# Minibinder design against a BlaI/MecI/CopY family transcriptional regulator

The target is a BlaI/MecI/CopY family transcriptional regulator from Planctomycetia.

Target sequence: MADDESNVPKELSRSEWKVMGIVWSMQKAMAREVYTVAGEQFDWSPATVKTLLKRLVDKGYLKTTQVGNGFVYRPSRTAIASLRSAADTLLSNAIDGTTGPLLQHMVKSSSLTHDDLDELQQLIEAKKNALAKSAGNQKTGPNQKSNTQKRRGS

Starting binder sequence: SESDRQARIFFLKGLVNAYKERRAELREYLRKNRQYAGTSPAYRRAAEALKTAEAIIEALQELIRRREQ

A model of the two together, with the target as the first chain:
Amino acid sequence: MADDESNVPKELSRSEWKVMGIVWSMQKAMAREVYTVAGEQFDWSPATVKTLLKRLVDKGYLKTTQVGNGFVYRPSRTAIASLRSAADTLLSNAIDGTTGPLLQHMVKSSSLTHDDLDELQQLIEAKKNALAKSAGNQKTGPNQKSNTQKRRGS
Amino acid sequence: SESDRQARIFFLKGLVNAYKERRAELREYLRKNRQYAGTSPAYRRAAEALKTAEAIIEALQELIRRREQ
């Protein structure tokens, strides 16, 4: 009970998750780039986005770095670790069926849906099964067989 | 809403980037240690982890594509 919040960064509002998603999808972003995307996708003013970026820095989800004439926002190392751990729990839950606290919070905030999680689990399992079948076929090839070197999509 | 859908797509794209970084790290490790292919349990585990990361990236990209339709 007492340890749930020690393993996850502070809770984010729905609006904060939307801005976090933009920065995380870009890996790094100048404030102007975030304003442009948020304006186009969410119809938000730069003032609203500036406030949300500041809150994300204060909550430890983003860091700023001065690069040349401006500031660049990046996900913090703690946020990256937490979000990667949540994604790894998706893999574990495809086997075990358990949802971790961060994933539950993200579903509650509409950052992911149960349908997204269910469909992702099915897709991962299908891709892993396809890879396992391909790995078992390469035993011998004394003659020229160009098909054995065909690149798989990705 | 459309706004919420786009936000979820951004988040999924962030996951793709995170697993692409893991994939790159694993590819580099395997390249640097290919002399141990077939003999080292650590090399074998890294090769398995690479296959897993590739499956996750492909699954995430397919989910994104479905949500953009």

All structures and binding effects described here come from computation, and none is an experimental finding.

## Arg23→Gln

Arg23→Gln, in the binder's first helix, leaves computed binding about the same. Neither side chain keeps a steady contact with the target, which probably explains why the charge matters little. The starting design is kept.

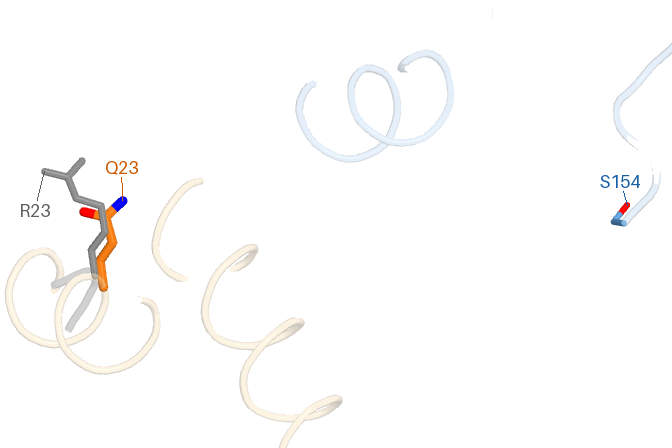
Arg23→Gln with target Ser154, showing the old side chain in gray, the new one in orange and target residues in blue. Only one of the repeated predictions is pictured each time, with dashes for its possible hydrogen bonds; the text goes by what most predictions agree on, which may be fewer bonds.

## Leu12→Tyr

Leu12→Tyr, also in helix 1, is predicted to impair binding severely. The original leucine rests against Leu112 in a target loop, whereas the variant cannot be placed reliably on the target. A larger ring with a polar hydroxyl may fit poorly in this nonpolar spot.

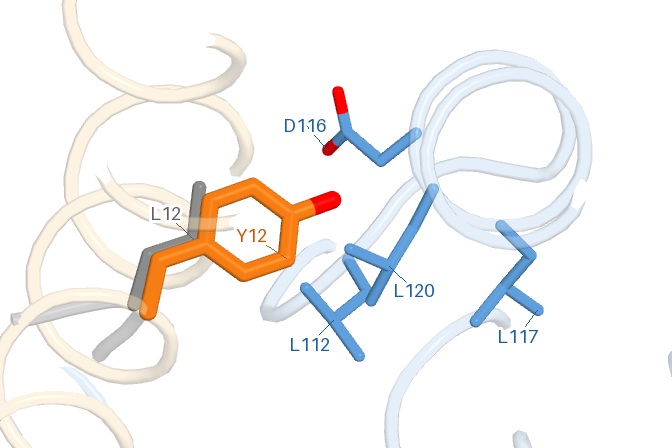
Leu12→Tyr laid onto the earlier pose, with target Leu112, Asp116, Leu117 and Leu120.

## Asp4→Ile, Lys51→Arg and Glu58→Gln

With Asp4→Ile, Lys51→Arg and Glu58→Gln together, computed binding falls sharply. The variant has no dependable binding mode. It removes two acidic side chains that form salt bridges, Asp4 with target Lys18 and Glu58 with target Lys127, while binder Lys51 only grazes the target. Lost charge pairing is a plausible cause, though no substitution is isolated.

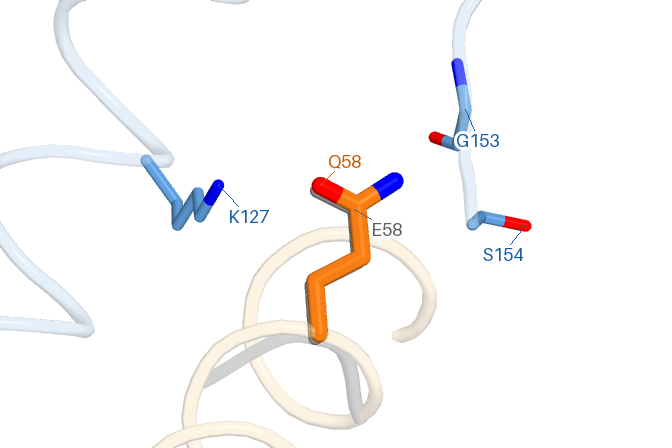
Glu58→Gln laid onto the earlier pose, with target Lys127, Gly153 and Ser154.

## Tyr19→Phe

Tyr19→Phe is predicted to improve binding. Removing the hydroxyl costs this helix 1 residue its hydrogen bond to target Asp88, but the ring stays against target Ala87 and now reaches Leu91. Binder Leu15 and Ala18 also gain contact with target Leu83, although binder Phe11 leaves target Trp17. Nonpolar packing along this target helix seems to be worth more than the hydrogen bond. This variant becomes the best design so far.

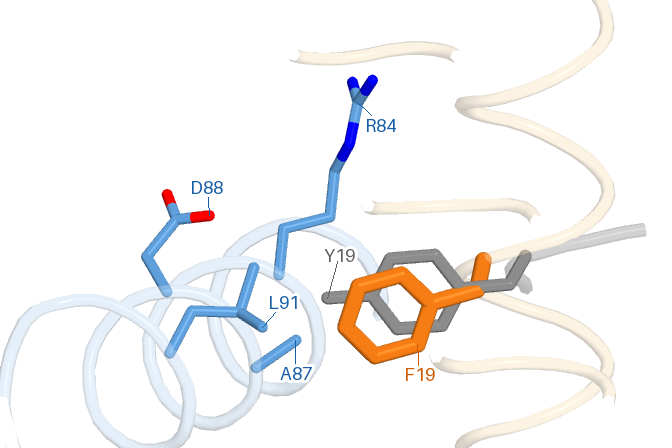
Tyr19→Phe with target Arg84, Ala87, Asp88 and Leu91.

## Phe10→Gln, Leu15→Phe and Ala55→Asn

Combining Phe10→Gln, Leu15→Phe and Ala55→Asn drives computed binding far below that of the best design so far. Binder Phe10 covers target Gly21, Ile22, Ser25, Val37, Gln41 and Phe42; glutamine only touches Ile22 and hydrogen-bonds to Ser25. Binder Phe15 extends beyond target Leu83 to Ala86, Met106 and Leu112, while Asn55 in helix 2 keeps target Lys127 but loses Lys128. The contacts do not single out a cause.

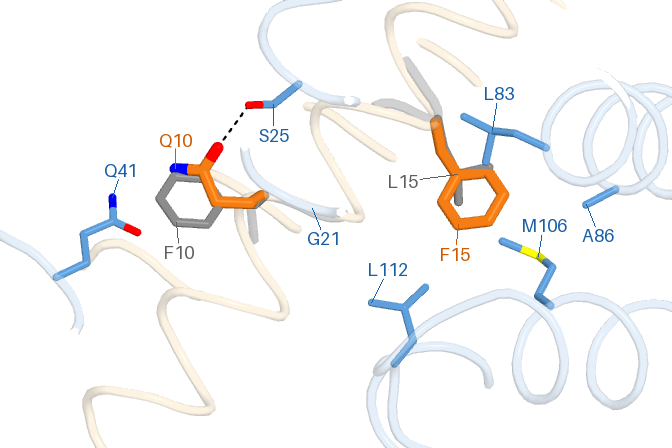
Phe10→Gln and Leu15→Phe with target Gly21, Ser25, Gln41, Leu83, Ala86, Met106 and Leu112.

## Ala7→Glu, Leu12→Ile and Arg67→Tyr

A large loss of binding is predicted for Ala7→Glu, Leu12→Ile and Arg67→Tyr. The variant's position on the target is uncertain. It puts a charge where Ala7 meets target Lys18 and Phe42, reshapes the side chain beside target Leu112, and removes the salt bridges from Arg67 to target Asp116 and Glu119. Any of these could contribute.

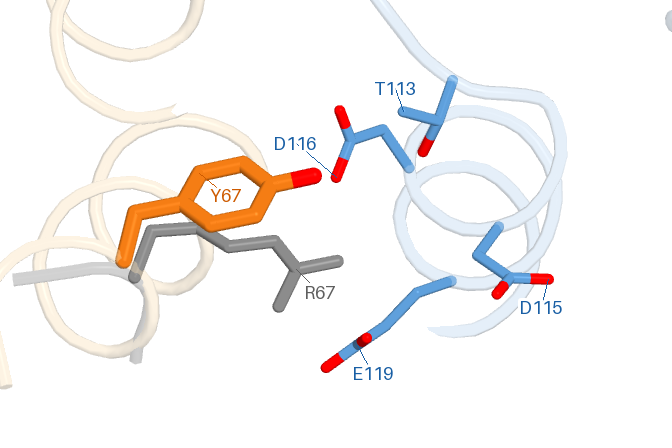
Arg67→Tyr laid onto the earlier pose, with target Thr113, Asp115, Asp116 and Glu119.

## Ala18→Phe

Computed binding goes down with Ala18→Phe. The ring keeps the alanine's contact with target Leu83 and adds Arg84. However, binder Lys13 loses touch with target Ser25, and binder Asn17 loses its hydrogen bond to the backbone of target Trp24. The extra bulk may shift helix 1 unfavorably.

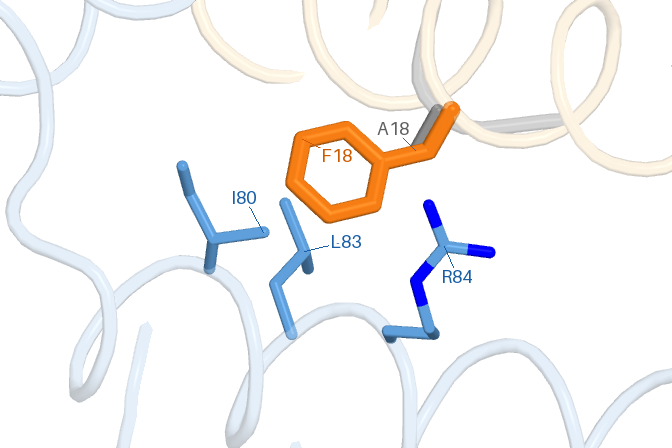
Ala18→Phe with target Ile80, Leu83 and Arg84.

## Gly14→Ala, Ala53→Val and Ala55→Val

Computed binding goes up with Gly14→Ala, Ala53→Val and Ala55→Val. Where glycine only brushed the target, Ala14 sits against target Trp24 and Leu83. In helix 2, Val53 makes a new contact with target Leu91, and Val55 trades target Lys127 for Ile124 while keeping Lys128.

These small nonpolar additions plausibly fill gaps, and alanine favors a helix more than glycine does, but the credit cannot be divided. The Lys13 and Asn17 contacts lost with Ala18→Phe disappear here too, so their loss alone is unlikely to explain that result. All three substitutions join Phe19 in the best design so far.

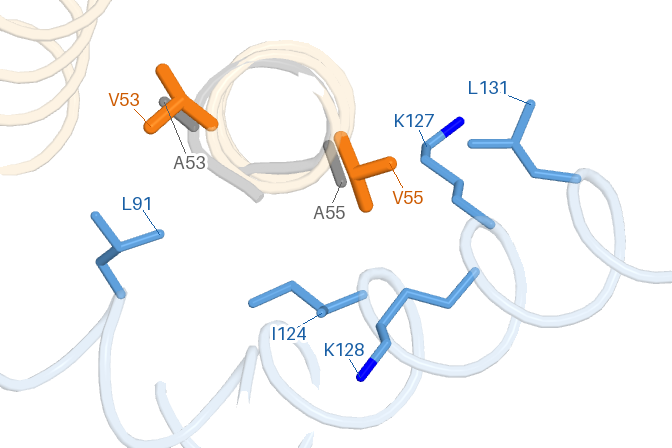
Ala55→Val and Ala53→Val with target Leu91, Ile124, Lys127, Lys128 and Leu131.

## Ala14→Val, Phe19→Asp and Leu60→Met

Together, Ala14→Val, Phe19→Asp and Leu60→Met are predicted to impair binding greatly. No trustworthy arrangement of the complex emerges. Aspartate brings a charge to where Phe19 now meets target Ala87 and Leu90, a likely poor match. The other substitutions alter side chains facing target Trp24, Leu83 and Leu120, and may also matter.

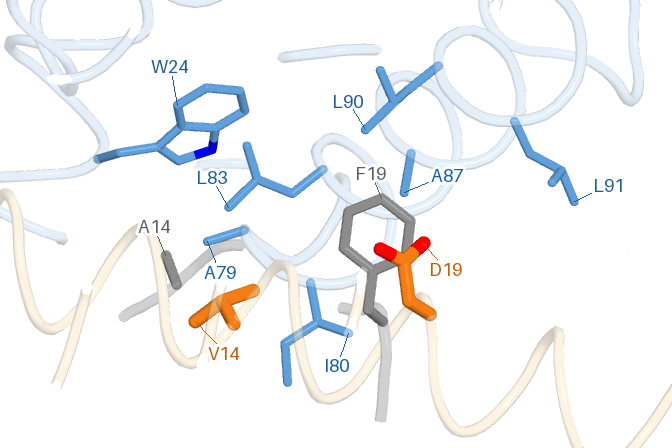
Ala14→Val and Phe19→Asp with target Trp24, Ala79, Ile80, Leu83, Ala87, Leu90 and Leu91.

## Phe10→Leu, Asn17→Lys and Thr52→Ile

The variant with Phe10→Leu, Asn17→Lys and Thr52→Ile has lower computed binding. Leu10 reaches only target Gly21 and Ile22. Lys17 lies against target Ser25 and Gln27 but lacks the asparagine's hydrogen bond to the Ser25 backbone. Ile52 keeps target Leu91, Ala94 and Ile95 and adds Lys128. The lost hydrogen bond may contribute, but it is not tested alone.

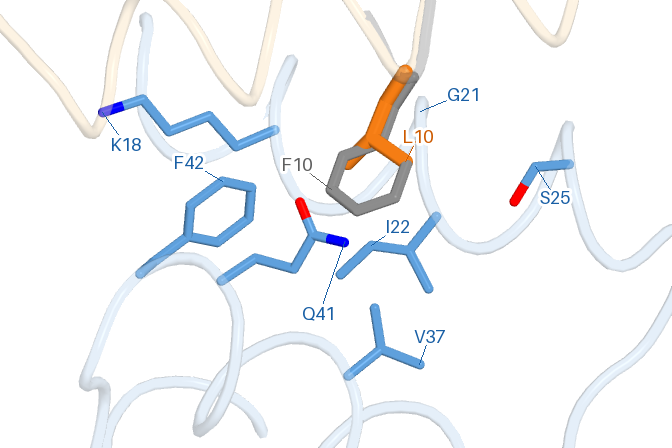
Phe10→Leu with target Lys18, Gly21, Ile22, Ser25, Val37, Gln41 and Phe42.

## Ala14→Ile, Ala49→Met and Glu62→Asp

Ala14→Ile, Ala49→Met and Glu62→Asp send computed binding steeply down. Ile14 still touches target Trp24 and Leu83, Met49 settles against target Ile95, and Asp62 keeps target Leu123 while adding a salt bridge to Lys127. Along helix 1, though, Ser3 loses its hydrogen bond to target Lys18, Gln6 leaves target Gln41, and Phe10 leaves target Ile22. A branched side chain at position 14 may displace that helix.

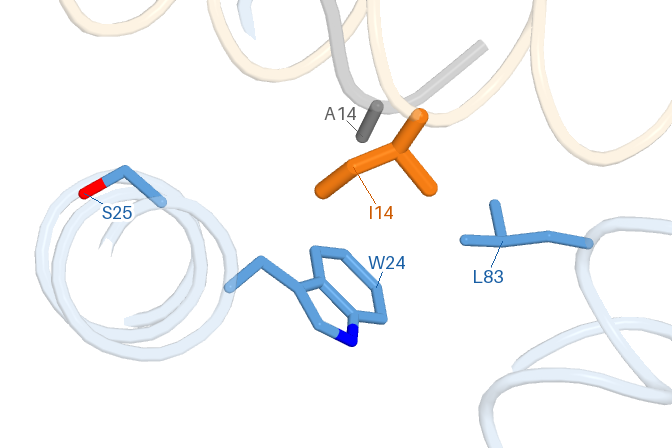
Ala14→Ile with target Trp24, Ser25 and Leu83.

## Ala7→Asn

Ala7→Asn is predicted to impair binding. Asparagine gains hydrogen bonds to target Ser111 and the Lys18 backbone but gives up the alanine's contact with target Phe42. The new bonds may not repay the cost of removing water from an amide, suggesting that a small nonpolar residue suits this site.

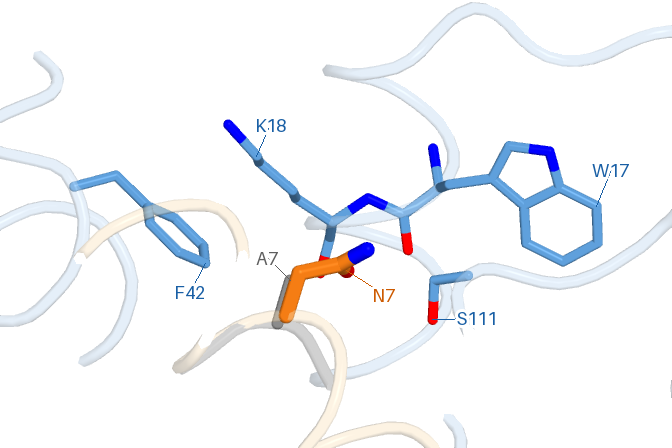
Ala7→Asn with target Trp17, Lys18, Phe42 and Ser111.

## Arg66→Gly

Replacing Arg66 with glycine causes a large drop in computed binding. Near the end of helix 2, the arginine forms a salt bridge with target Glu119 and lies along Leu123; glycine does neither and may also loosen the helix. A new salt bridge from binder Glu62 to target Lys127 does not compensate.

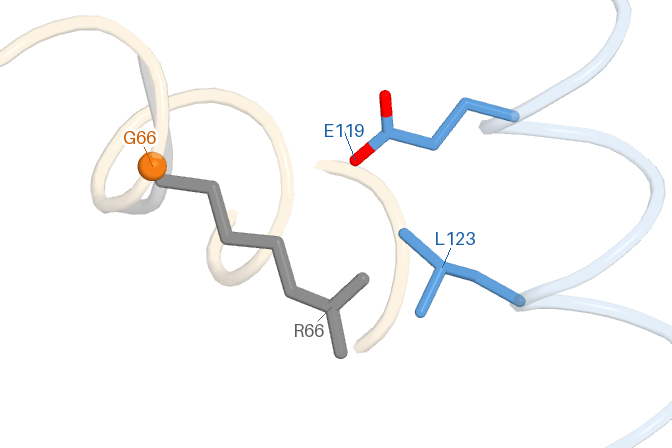
Arg66→Gly with target Glu119 and Leu123.

## Ala49→Ser

Computed binding is essentially unchanged by Ala49→Ser. Both residues only skim target Leu91 and Ile95, so this edge of helix 2 appears to tolerate a small polar group. Ala49 is retained.

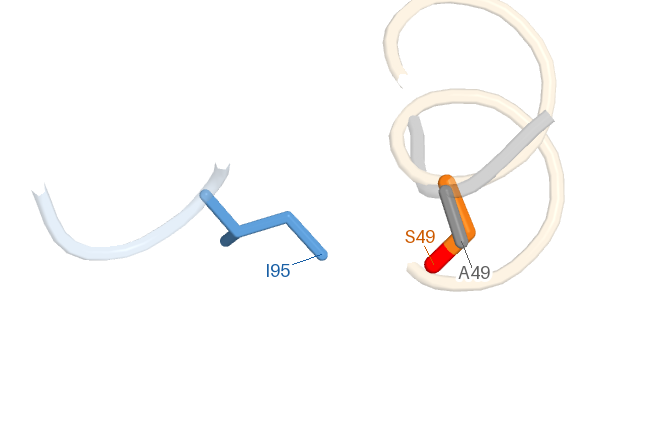
Ala49→Ser with target Ile95.

## Leu15→Lys

For Leu15→Lys, the prediction is a severe loss of binding. The leucine nestles against target Leu83 and Ala87, and the variant finds no reliable placement. Burying a charge on this hydrophobic surface is the likely problem.

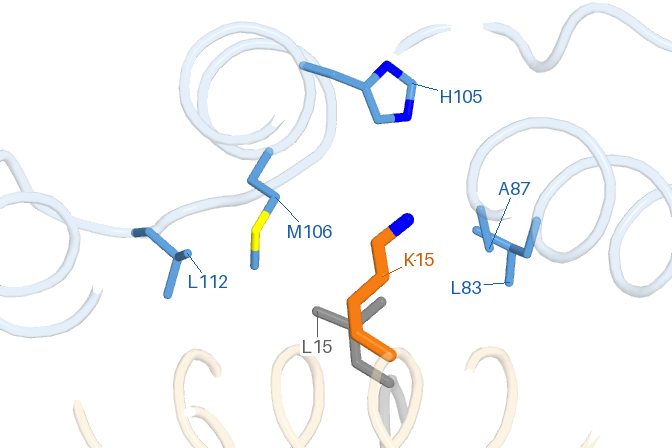
Leu15→Lys with target Leu83, Ala87, His105, Met106 and Leu112.

## Phe10→Asn

Phe10→Asn makes little difference to computed binding. Most of the ring's broad contact disappears, but asparagine touches target Gly21 and hydrogen-bonds to Gln41, as binder Gln6 now also does. These polar contacts may offset the lost packing. Loss of the ring therefore need not explain the earlier Gln10 and Leu10 results. The best design so far keeps Phe10.

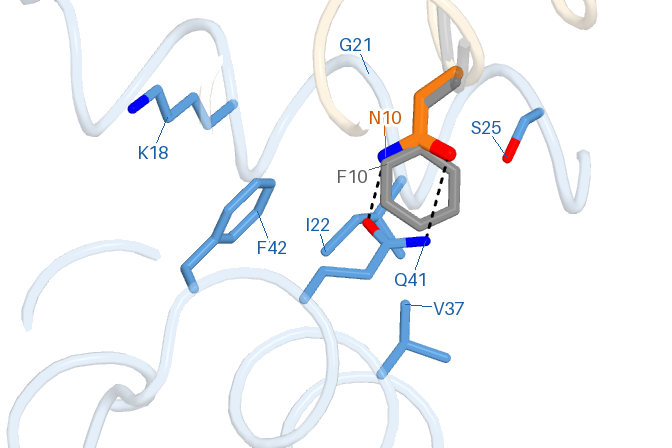
Phe10→Asn with target Lys18, Gly21, Ile22, Ser25, Val37, Gln41 and Phe42.

## Gln6→Ser, Val53→Met and Leu60→Met

Computed binding goes down markedly with Gln6→Ser, Val53→Met and Leu60→Met. Ser6 hydrogen-bonds to target Gln41 in place of the glutamine's packing, and the methionines keep target Leu91 and Leu120, respectively. Binder Ser3, Phe10 and Thr52 lose contacts with target Lys18, Phe42 and Ala94, respectively. This hints at a poorer overall fit but does not clearly explain so large a drop.

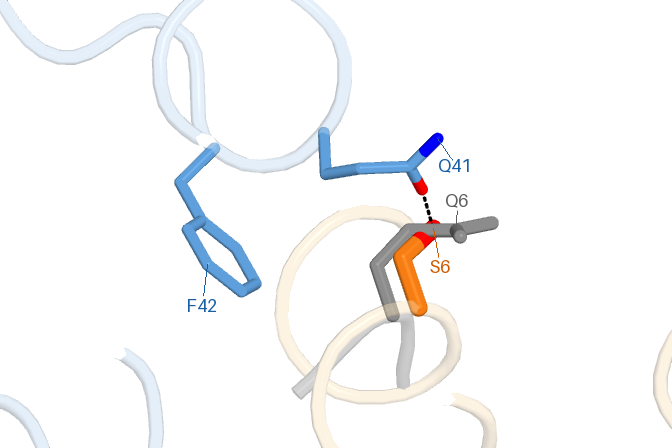
Gln6→Ser with target Gln41 and Phe42.

## Arg8→Tyr, Glu62→Asp and Arg67→Lys

Arg8→Tyr, Glu62→Asp and Arg67→Lys are predicted to impair binding heavily. The variant cannot be positioned with confidence. Arg8 lies along the target loop from Ser111 to Thr113 and forms a salt bridge with Asp116, which tyrosine cannot do. The other substitutions preserve charge but shorten the reach toward target Leu123, Asp116 and Glu119, so the cause remains open.

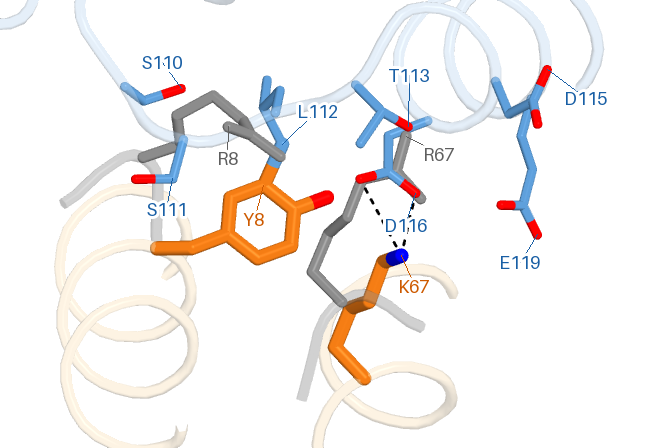
Arg8→Tyr and Arg67→Lys with target Ser110 to Thr113, Asp115, Asp116 and Glu119.

## Ala18→Leu, Glu25→Ala and Leu60→Phe

With Ala18→Leu, Glu25→Ala and Leu60→Phe, computed binding is much weaker. Leu18 spreads from target Leu83 to Arg84 and Ala87, Ala25 cannot keep the glutamate's salt bridge to target Arg84, and Phe60 stays on target Leu120. Binder Ala14 and Thr52 lose target Leu83 and Leu91, respectively. Crowding at position 18 would agree with the Ala18→Phe result, though the other substitutions may share the blame.

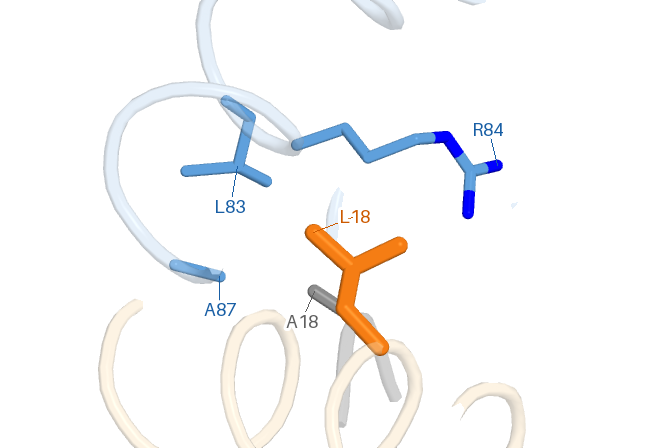
Ala18→Leu with target Leu83, Arg84 and Ala87.

## The overall best design

The overall best design carries Gly14→Ala, Tyr19→Phe, Ala53→Val and Ala55→Val. Its computed binding is far better than the starting design's, and its interface is modelled with confidence.

Final binder sequence: SESDRQARIFFLKALVNAFKERRAELREYLRKNRQYAGTSPAYRRAAEALKTVEVIIEALQELIRRREQ

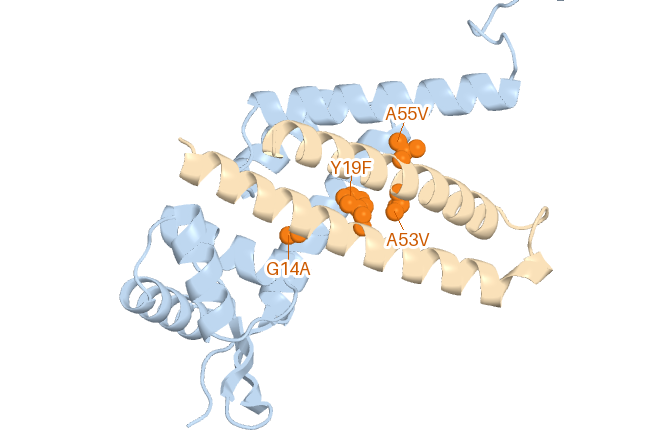
The final complex, with the target in pale blue, the binder in pale orange and side chains that differ from the start as orange spheres.

## What the target wants from a binder

The predictions favor closely fitted nonpolar side chains on both binder helices. In helix 1, Phe11, Leu12, Ala14, Leu15 and Phe19 cover target Trp24, Leu83, Ala87, Leu90 and Leu112, and alanine is preferred at positions 7 and 18. In helix 2, Val53, Val55, Ile56 and Leu60 meet target Leu91, Leu120 and Ile124, although their individual contributions are not established.

Around this core, the predictions favor complementary charges. Binder Arg8, Arg66 and Arg67 pair with target Asp116 and Glu119, with the clearest evidence for Arg66. Binder Asp4 pairs with target Arg14 and Lys18, and binder Glu25 with target Arg84. Binder positions 10, 23 and 49 tolerate asparagine, glutamine and serine, respectively.

Substitutions to avoid include tyrosine at binder position 12, lysine at 15, asparagine at 7, glycine at 66 and bulky residues at 18. Side chains larger than alanine at 14 are also suspect, though they appear only in combinations. Added contacts or hydrogen bonds do not by themselves raise computed binding.